# Mutating a nanobody against a PqqD family protein

The target is a PqqD family protein from Mediterraneibacter, possibly one domain of it: MKKEKGYILKRIADEYNIFPCGEKAEETQEVLTLSESAAWIYEHVEEADSVKVLAELLSEEYGIRAEEVLQDVQEVIDFLQEKGIVSPF

The starting nanobody, numbered sequentially along its chain: QVQLVESGGGLVQAGGSLRLSCTASGRTSTILVVAWFRQAPGKEREFLATVIWHKDTTYYMDSVKGRFTISRDKGKNTVYLQMDSLKPEDTAVYYCTATIVTVFPEEYWGQGTQVTVSS

The two are predicted to dock like this:
């Protein structure tokens, strides 16, 4: 998957926030506050070509079985795609 | 959803030991990390230690390192905090929290268990 250009992820006061920047900031002012796990997924989206691979990356990092987290990862990705922050497959 | 219940608090003499329990229920297979916090009267919550739920990887703040130990019982969905060499300054309500995979920040906290360390 690809991160859309014109966004940055920043940790501010134990919150993870995605800000529009550059030309994107002229189009939107929306700041998205994410969970730590959603921020982790966002930072790793370009390492994966599917939600299944993202879940496998989580499994490697946290020891969780990928099948136990697949739907939750899908929900994170669906949200980010809906907001136009990551590109559809 | 995940629910957490702390137990094992009580009154103990300085230098003594206690073992706290944090028992999880609900969608516990989706838990990534469990953390322990405490809050003394009139003070802010203080982060103490964390464990990766599906691994035995732990991290401790310097204030408790060497005195507090996290372990877990894989069969009981329970994380323990073994507290040794207790000091009056450890007097607080102790809380556990859980992190799961979610879009937005969510708080999964137990109701807390009181630990009182007397001189």
């Amino acid at each position: 998957m690809k991160k859309e250009k014109g966004y940055i992820l920043k940790r501010i006061a134990d919150e993870y926030n995605i800000f529009p920047c550059g030309e994107k900031a002229e189009e939107t002012q929306e700041v998205l506050t994410l969970s730590e796990s959603a921020a982790w997924i966002y930072e790793h989206v370009e390492e994966a070509d599917s939600v299944k691979v993202l879940a496998e990356l989580l499994s490697e990092e946290y020891g969780i079985r990928a099948e136990e987290v697949l739907q939750d990862v899908q929900e994170v990705i669906d949200f980010l795609q809906e907001k136009g922050i990551v590109s559809p497959f | 959803q995940v629910q957490l219940v702390e137990s094992g608090g009580g009154l103990v003499q300085a230098g003594g030991s206690l073992r706290l329990s944090c028992t999880a229920s609900g969608r516990t297979s989706t838990i990534l990390v469990v953390a322990w916090f405490r809050q003394a009267p009139g003070k802010e919550r203080e982060f103490l230690a964390t464990v990766i739920w599906h691994k035995d990887t732990t991290y401790y703040m310097d204030s408790v390192k060497g005195r507090f130990t996290i372990s877990r019982d894989k069969g009981k969905n329970t994380v323990y905090l073994q507290m040794d060499s207790l000091k009056p300054e450890d007097t607080a309500v102790y809380y556990c929290t859980a992190t799961i995979v979610t879009v937005f920040p969510e708080e999964y906290w137990g109701q807390g268990t009181q630990v009182t360390v007397s001189s």

Every structure and effect on binding here is a computational prediction, not a measurement.

## T30I, T102S and P105T

Binder T30 grazes the target, T102 makes backbone hydrogen bonds to target S35 and S37, and P105 rests on target T33, L34 and S35. Are T30I, T102S and P105T a good idea?

Neither good nor bad: predicted binding holds about steady, so the start remains the parent sequence, the design to beat. S102 keeps the bonds, while T105 packs only against target S35. Gains elsewhere may compensate.

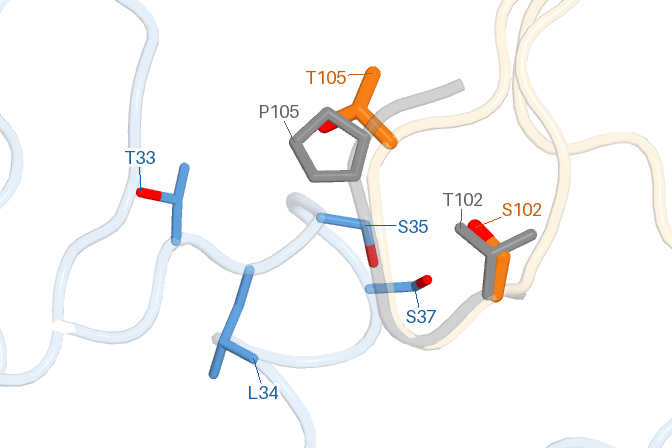
T102S and P105T beside target T33, L34, S35 and S37, with old side chains gray, new ones orange and target residues blue. These views use one predicted model apiece and draw its polar contacts as dashes; only those that persist from model to model count as bonds in the text.

## V101L and F104W

In the binder's CDR3 loop, V101 contacts target V69 and D72, and F104 contacts target F79. Do V101L and F104W make a better or worse binder?

A far worse one, by prediction. The variant cannot be placed reliably on the target; either larger side chain may crowd the helix it faces.

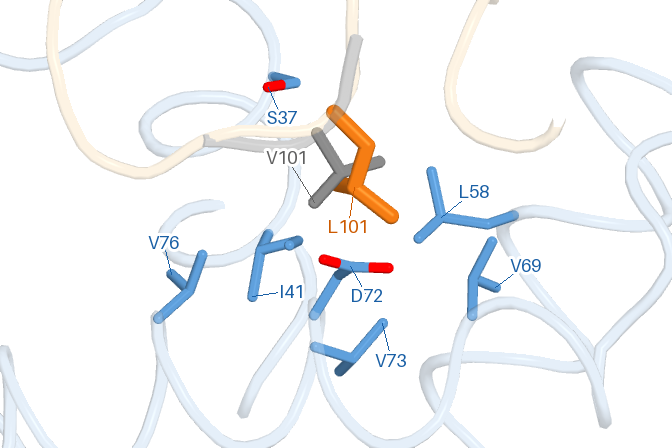
V101L among target residues including V69, D72 and V76.

## T30S and L32M

In CDR1, T30 brushes target I64, E68 and D72, while L32 lies against target Y62 and I64. After T30S and L32M, how does binding compare with the parent sequence?

It is predicted to be worse. S30 brushes only I64, and M32 trades I64 for target S37. Losing leucine's hydrophobic fit may be responsible, though neither mutation is isolated.

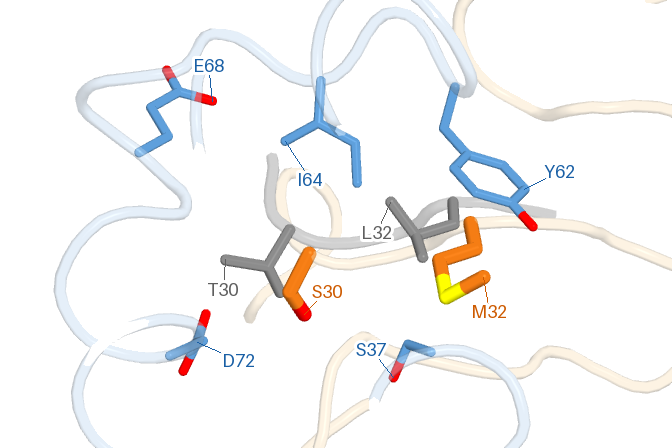
L32M and T30S with target S37, Y62, I64, E68 and D72.

## K55N and P105I

Binder K55 hydrogen-bonds to the backbone of target E60 and E61, and P105 covers target T33 through S35. With K55N and P105I, is binding tighter or looser?

Far looser, the prediction says, with no dependable arrangement of the complex. Asparagine may lack lysine's reach, and removing proline may loosen CDR3.

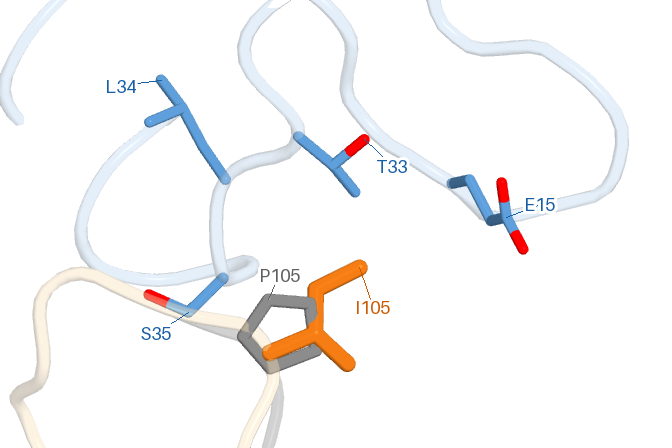
P105I near target E15, T33, L34 and S35.

## S29D and F104I

Binder S29 hydrogen-bonds to target E68, and F104 meets target F79. Do S29D and F104I hurt binding?

Yes, predicted binding suffers greatly, and the nanobody's placement becomes uncertain. Aspartate could repel E68, while isoleucine gives up an aromatic pairing.

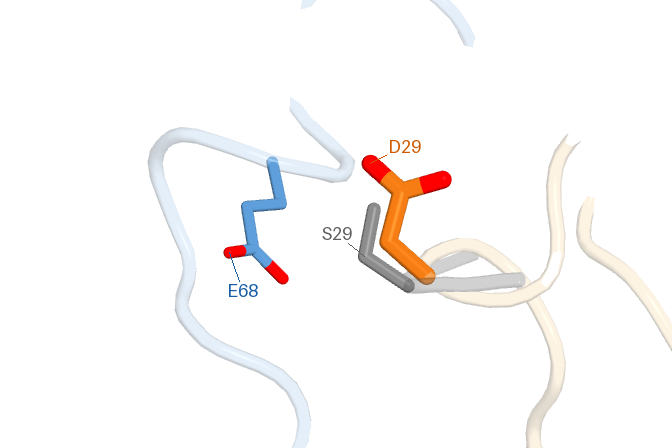
S29D beside target E68.

## T30S and I100T

Binder T30 makes only glancing contacts, and the backbone of I100 hydrogen-bonds to target S37. Are T30S and I100T a good or bad idea?

A good idea: predicted affinity rises, and this variant becomes the parent sequence. S30 merely brushes target I64 and E68, and T100 only grazes S37, so the contacts do not explain the gain.

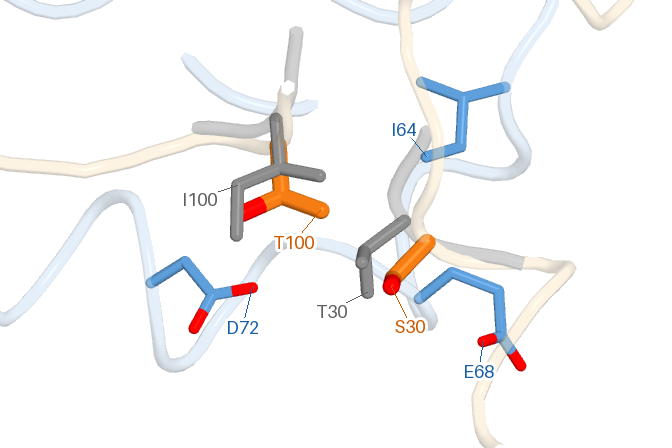
T30S and I100T with target I64, E68 and D72.

## R27Y, H54L and T102L

Binder R27 forms a salt bridge with target D72, H54 leans on target G63 and I64, and T102 bonds to target S35 and S37. Do R27Y, H54L and T102L make a better or worse binder?

A far worse predicted binder, with no trustworthy bound structure. Lost charge pairing or extra bulk at position 102 could be responsible.

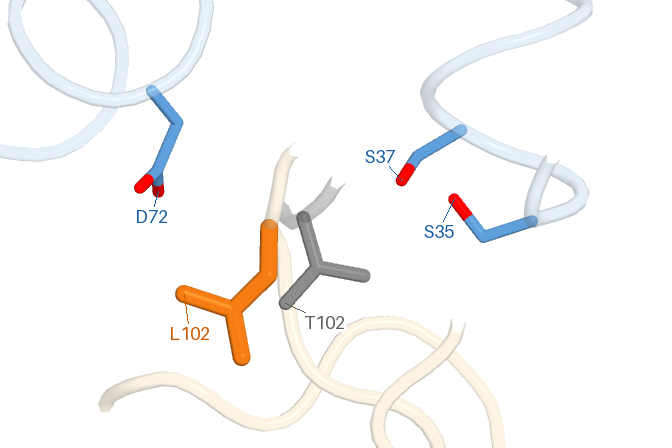
T102L near target S35, S37 and D72.

## V33T and T102S

Binder V33 touches target Y62, and T102 makes its backbone bonds to target S35 and S37. Following V33T and T102S, how does the variant compare?

It is predicted to bind better and becomes the parent sequence. Both positions keep their contacts, and binder S30 now settles against target E68, perhaps reflecting a subtly improved fit.

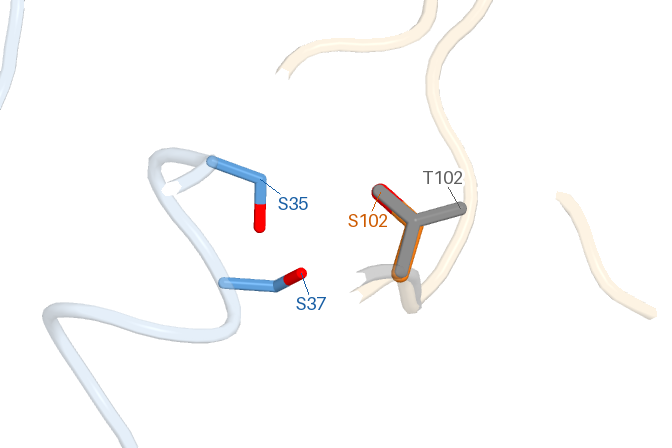
T102S beside target S35 and S37.

## S30A, I31M and T99K

Binder S30 rests on target E68, I31 grazes target I64, and T99 has no consistent partner. With S30A, I31M and T99K, is binding tighter or looser?

Tighter, as modelled, and all three mutations enter the parent sequence. A30 and M31 retain the earlier contacts, while K99 adds a salt bridge to target E36. That charge pair is a plausible contributor, though it is not tested alone.

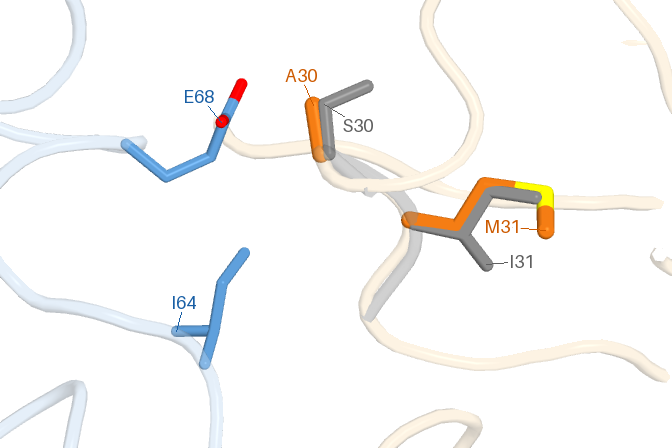
S30A and I31M beside target I64 and E68.

## L32F and P105E

Binder L32 sits against target Y62 and I64, and P105 against target T33 through S35. Do L32F and P105E hurt binding?

Yes, severely, by prediction. F32 leaves I64 and reaches target E36 and S37. E105 hydrogen-bonds to the E36 backbone but loses target T33 and L34. Binder R27 also loses a salt bridge to target E68, suggesting that the nanobody shifts.

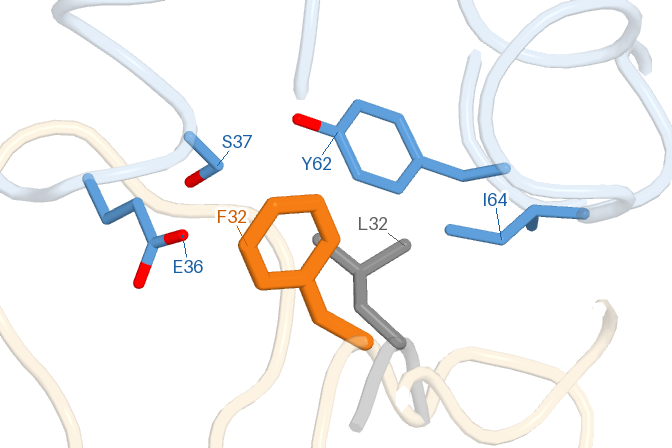
L32F among target E36, S37, Y62 and I64.

## S102G and F104L

Binder S102 bonds to target S35 and S37, and F104 pairs with target F79. Are S102G and F104L a good or bad idea?

A bad idea; computed binding drops sharply. G102 preserves the backbone bonds, but L104 loses F79. The missing ring, glycine's flexibility or both may account for it.

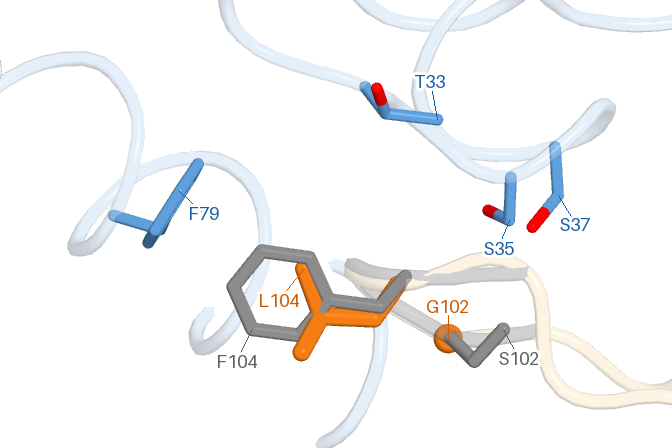
S102G and F104L with target T33, S35, S37 and F79.

## L32Y and F104W

Binder L32 contacts target Y62 and I64, and F104 contacts target F79. Do L32Y and F104W give a better or worse binder?

A much worse one, according to the prediction. Those contacts survive, and Y32 adds a hydrogen bond to target E36, but binder R27, S29 and A30 each lose an interaction with target E68. The larger rings may push CDR1 out of position.

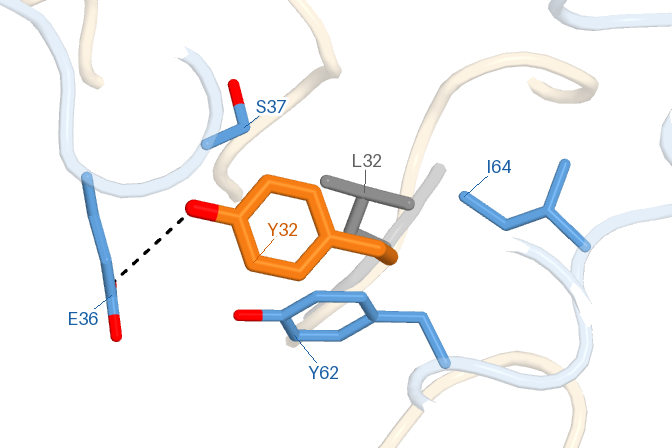
L32Y among target E36, S37, Y62 and I64.

## A30S and I52R

Binder A30 touches target E68, and I52 in CDR2 touches target Y62. After A30S and I52R, how does binding compare with the parent sequence?

It is computed to be far worse. R52 keeps Y62 and gains a salt bridge to target E61, yet CDR1 loses contacts with target E68 and I64. Since earlier parent sequences tolerate S30, the bulky arginine is the likelier cause.

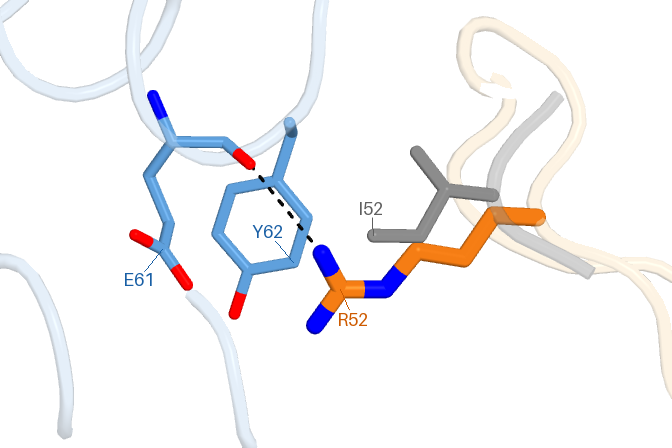
I52R beside target E61 and Y62.

## S29E and T100N

Binder S29 hydrogen-bonds to target E68, and T100 skims target S37. With S29E and T100N, does the variant bind more tightly or more loosely?

More loosely, as predicted. N100 still skims S37, but E29 puts a negative charge beside E68, which loses its salt bridge to binder R27. Repulsion would fit the S29D variant too.

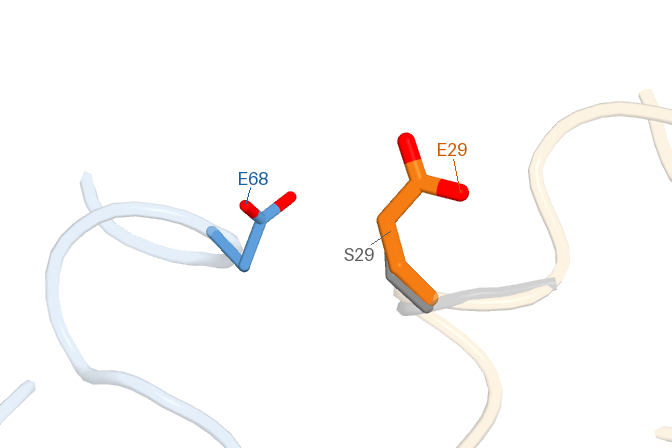
S29E beside target E68.

## R27F, K99Y and F104W

Binder R27 forms salt bridges with target E68 and D72, K99 pairs with target E36, and F104 rests on target F79. Do R27F, K99Y and F104W hurt binding?

Yes, the predicted loss is large. W104 still meets F79, but F27 and Y99 find no lasting partners. Lost charge pairing probably matters, although every variant containing F104W fares badly.

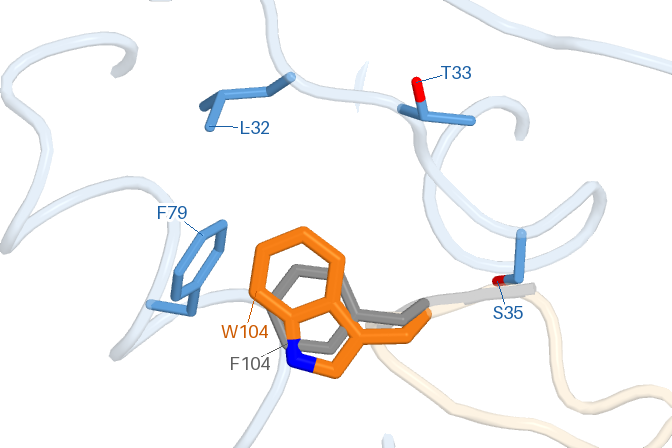
F104W near target L32, T33, S35 and F79.

## L32S and F104Q

Binder L32 covers target Y62 and I64, and F104 covers target F79. Are L32S and F104Q a good or bad idea?

A bad idea; expected binding falls steeply. S32 retains only Y62, and Q104 scarcely reaches F79. These polar side chains probably cover the hydrophobic patches poorly.

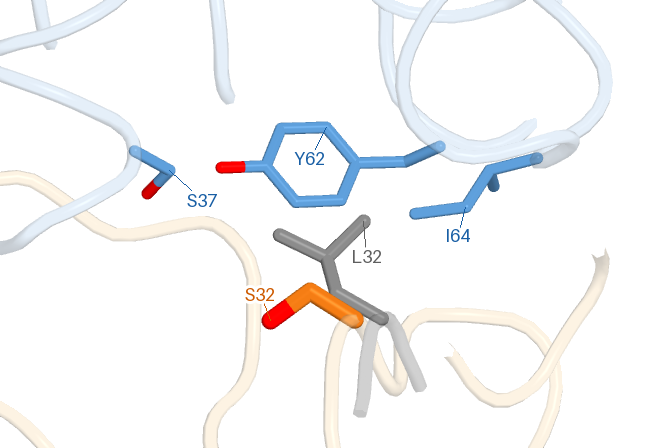
L32S with target S37, Y62 and I64.

## What this target wants

The best design carries T30A, I31M, V33T, T99K, I100T and T102S, and is predicted to bind far better than the start: QVQLVESGGGLVQAGGSLRLSCTASGRTSAMLTVAWFRQAPGKEREFLATVIWHKDTTYYMDSVKGRFTISRDKGKNTVYLQMDSLKPEDTAVYYCTAKTVSVFPEEYWGQGTQVTVSS

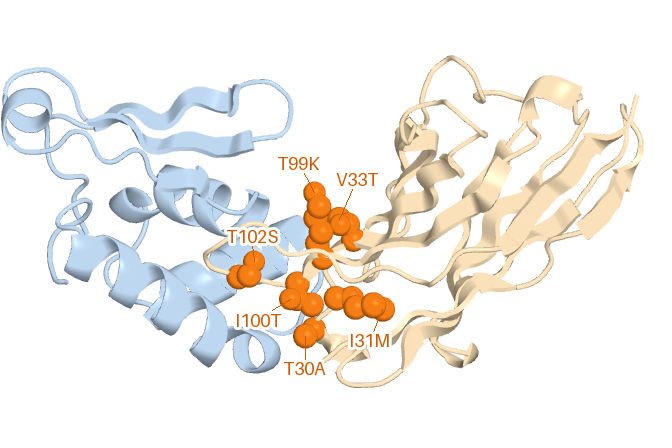
The final complex, with the target pale blue, the binder pale orange and side chains that differ from the start as orange spheres.

Because mutations come in groups, preferences at single positions are inferences. The predictions favor positive charges facing the target's acids: binder R27 at target E68 and D72, and K99 at target E36. They also favor small, uncharged binder residues at 29 and 30, beside E68.

Around target Y62 and I64, they favor keeping binder L32, I52 and H54, with K55 reaching the target's backbone. In CDR3, they favor V101 and V103 against the target helix, F104 on target F79, and P105 on target T33 through S35. Binder S102 and V103 supply backbone hydrogen bonds around target S35.

The predictions disfavor acids at binder position 29, arginine at 52, and replacing L32 or F104. A new hydrogen bond or salt bridge does not appear to repay disturbing CDR1's hold on target E68.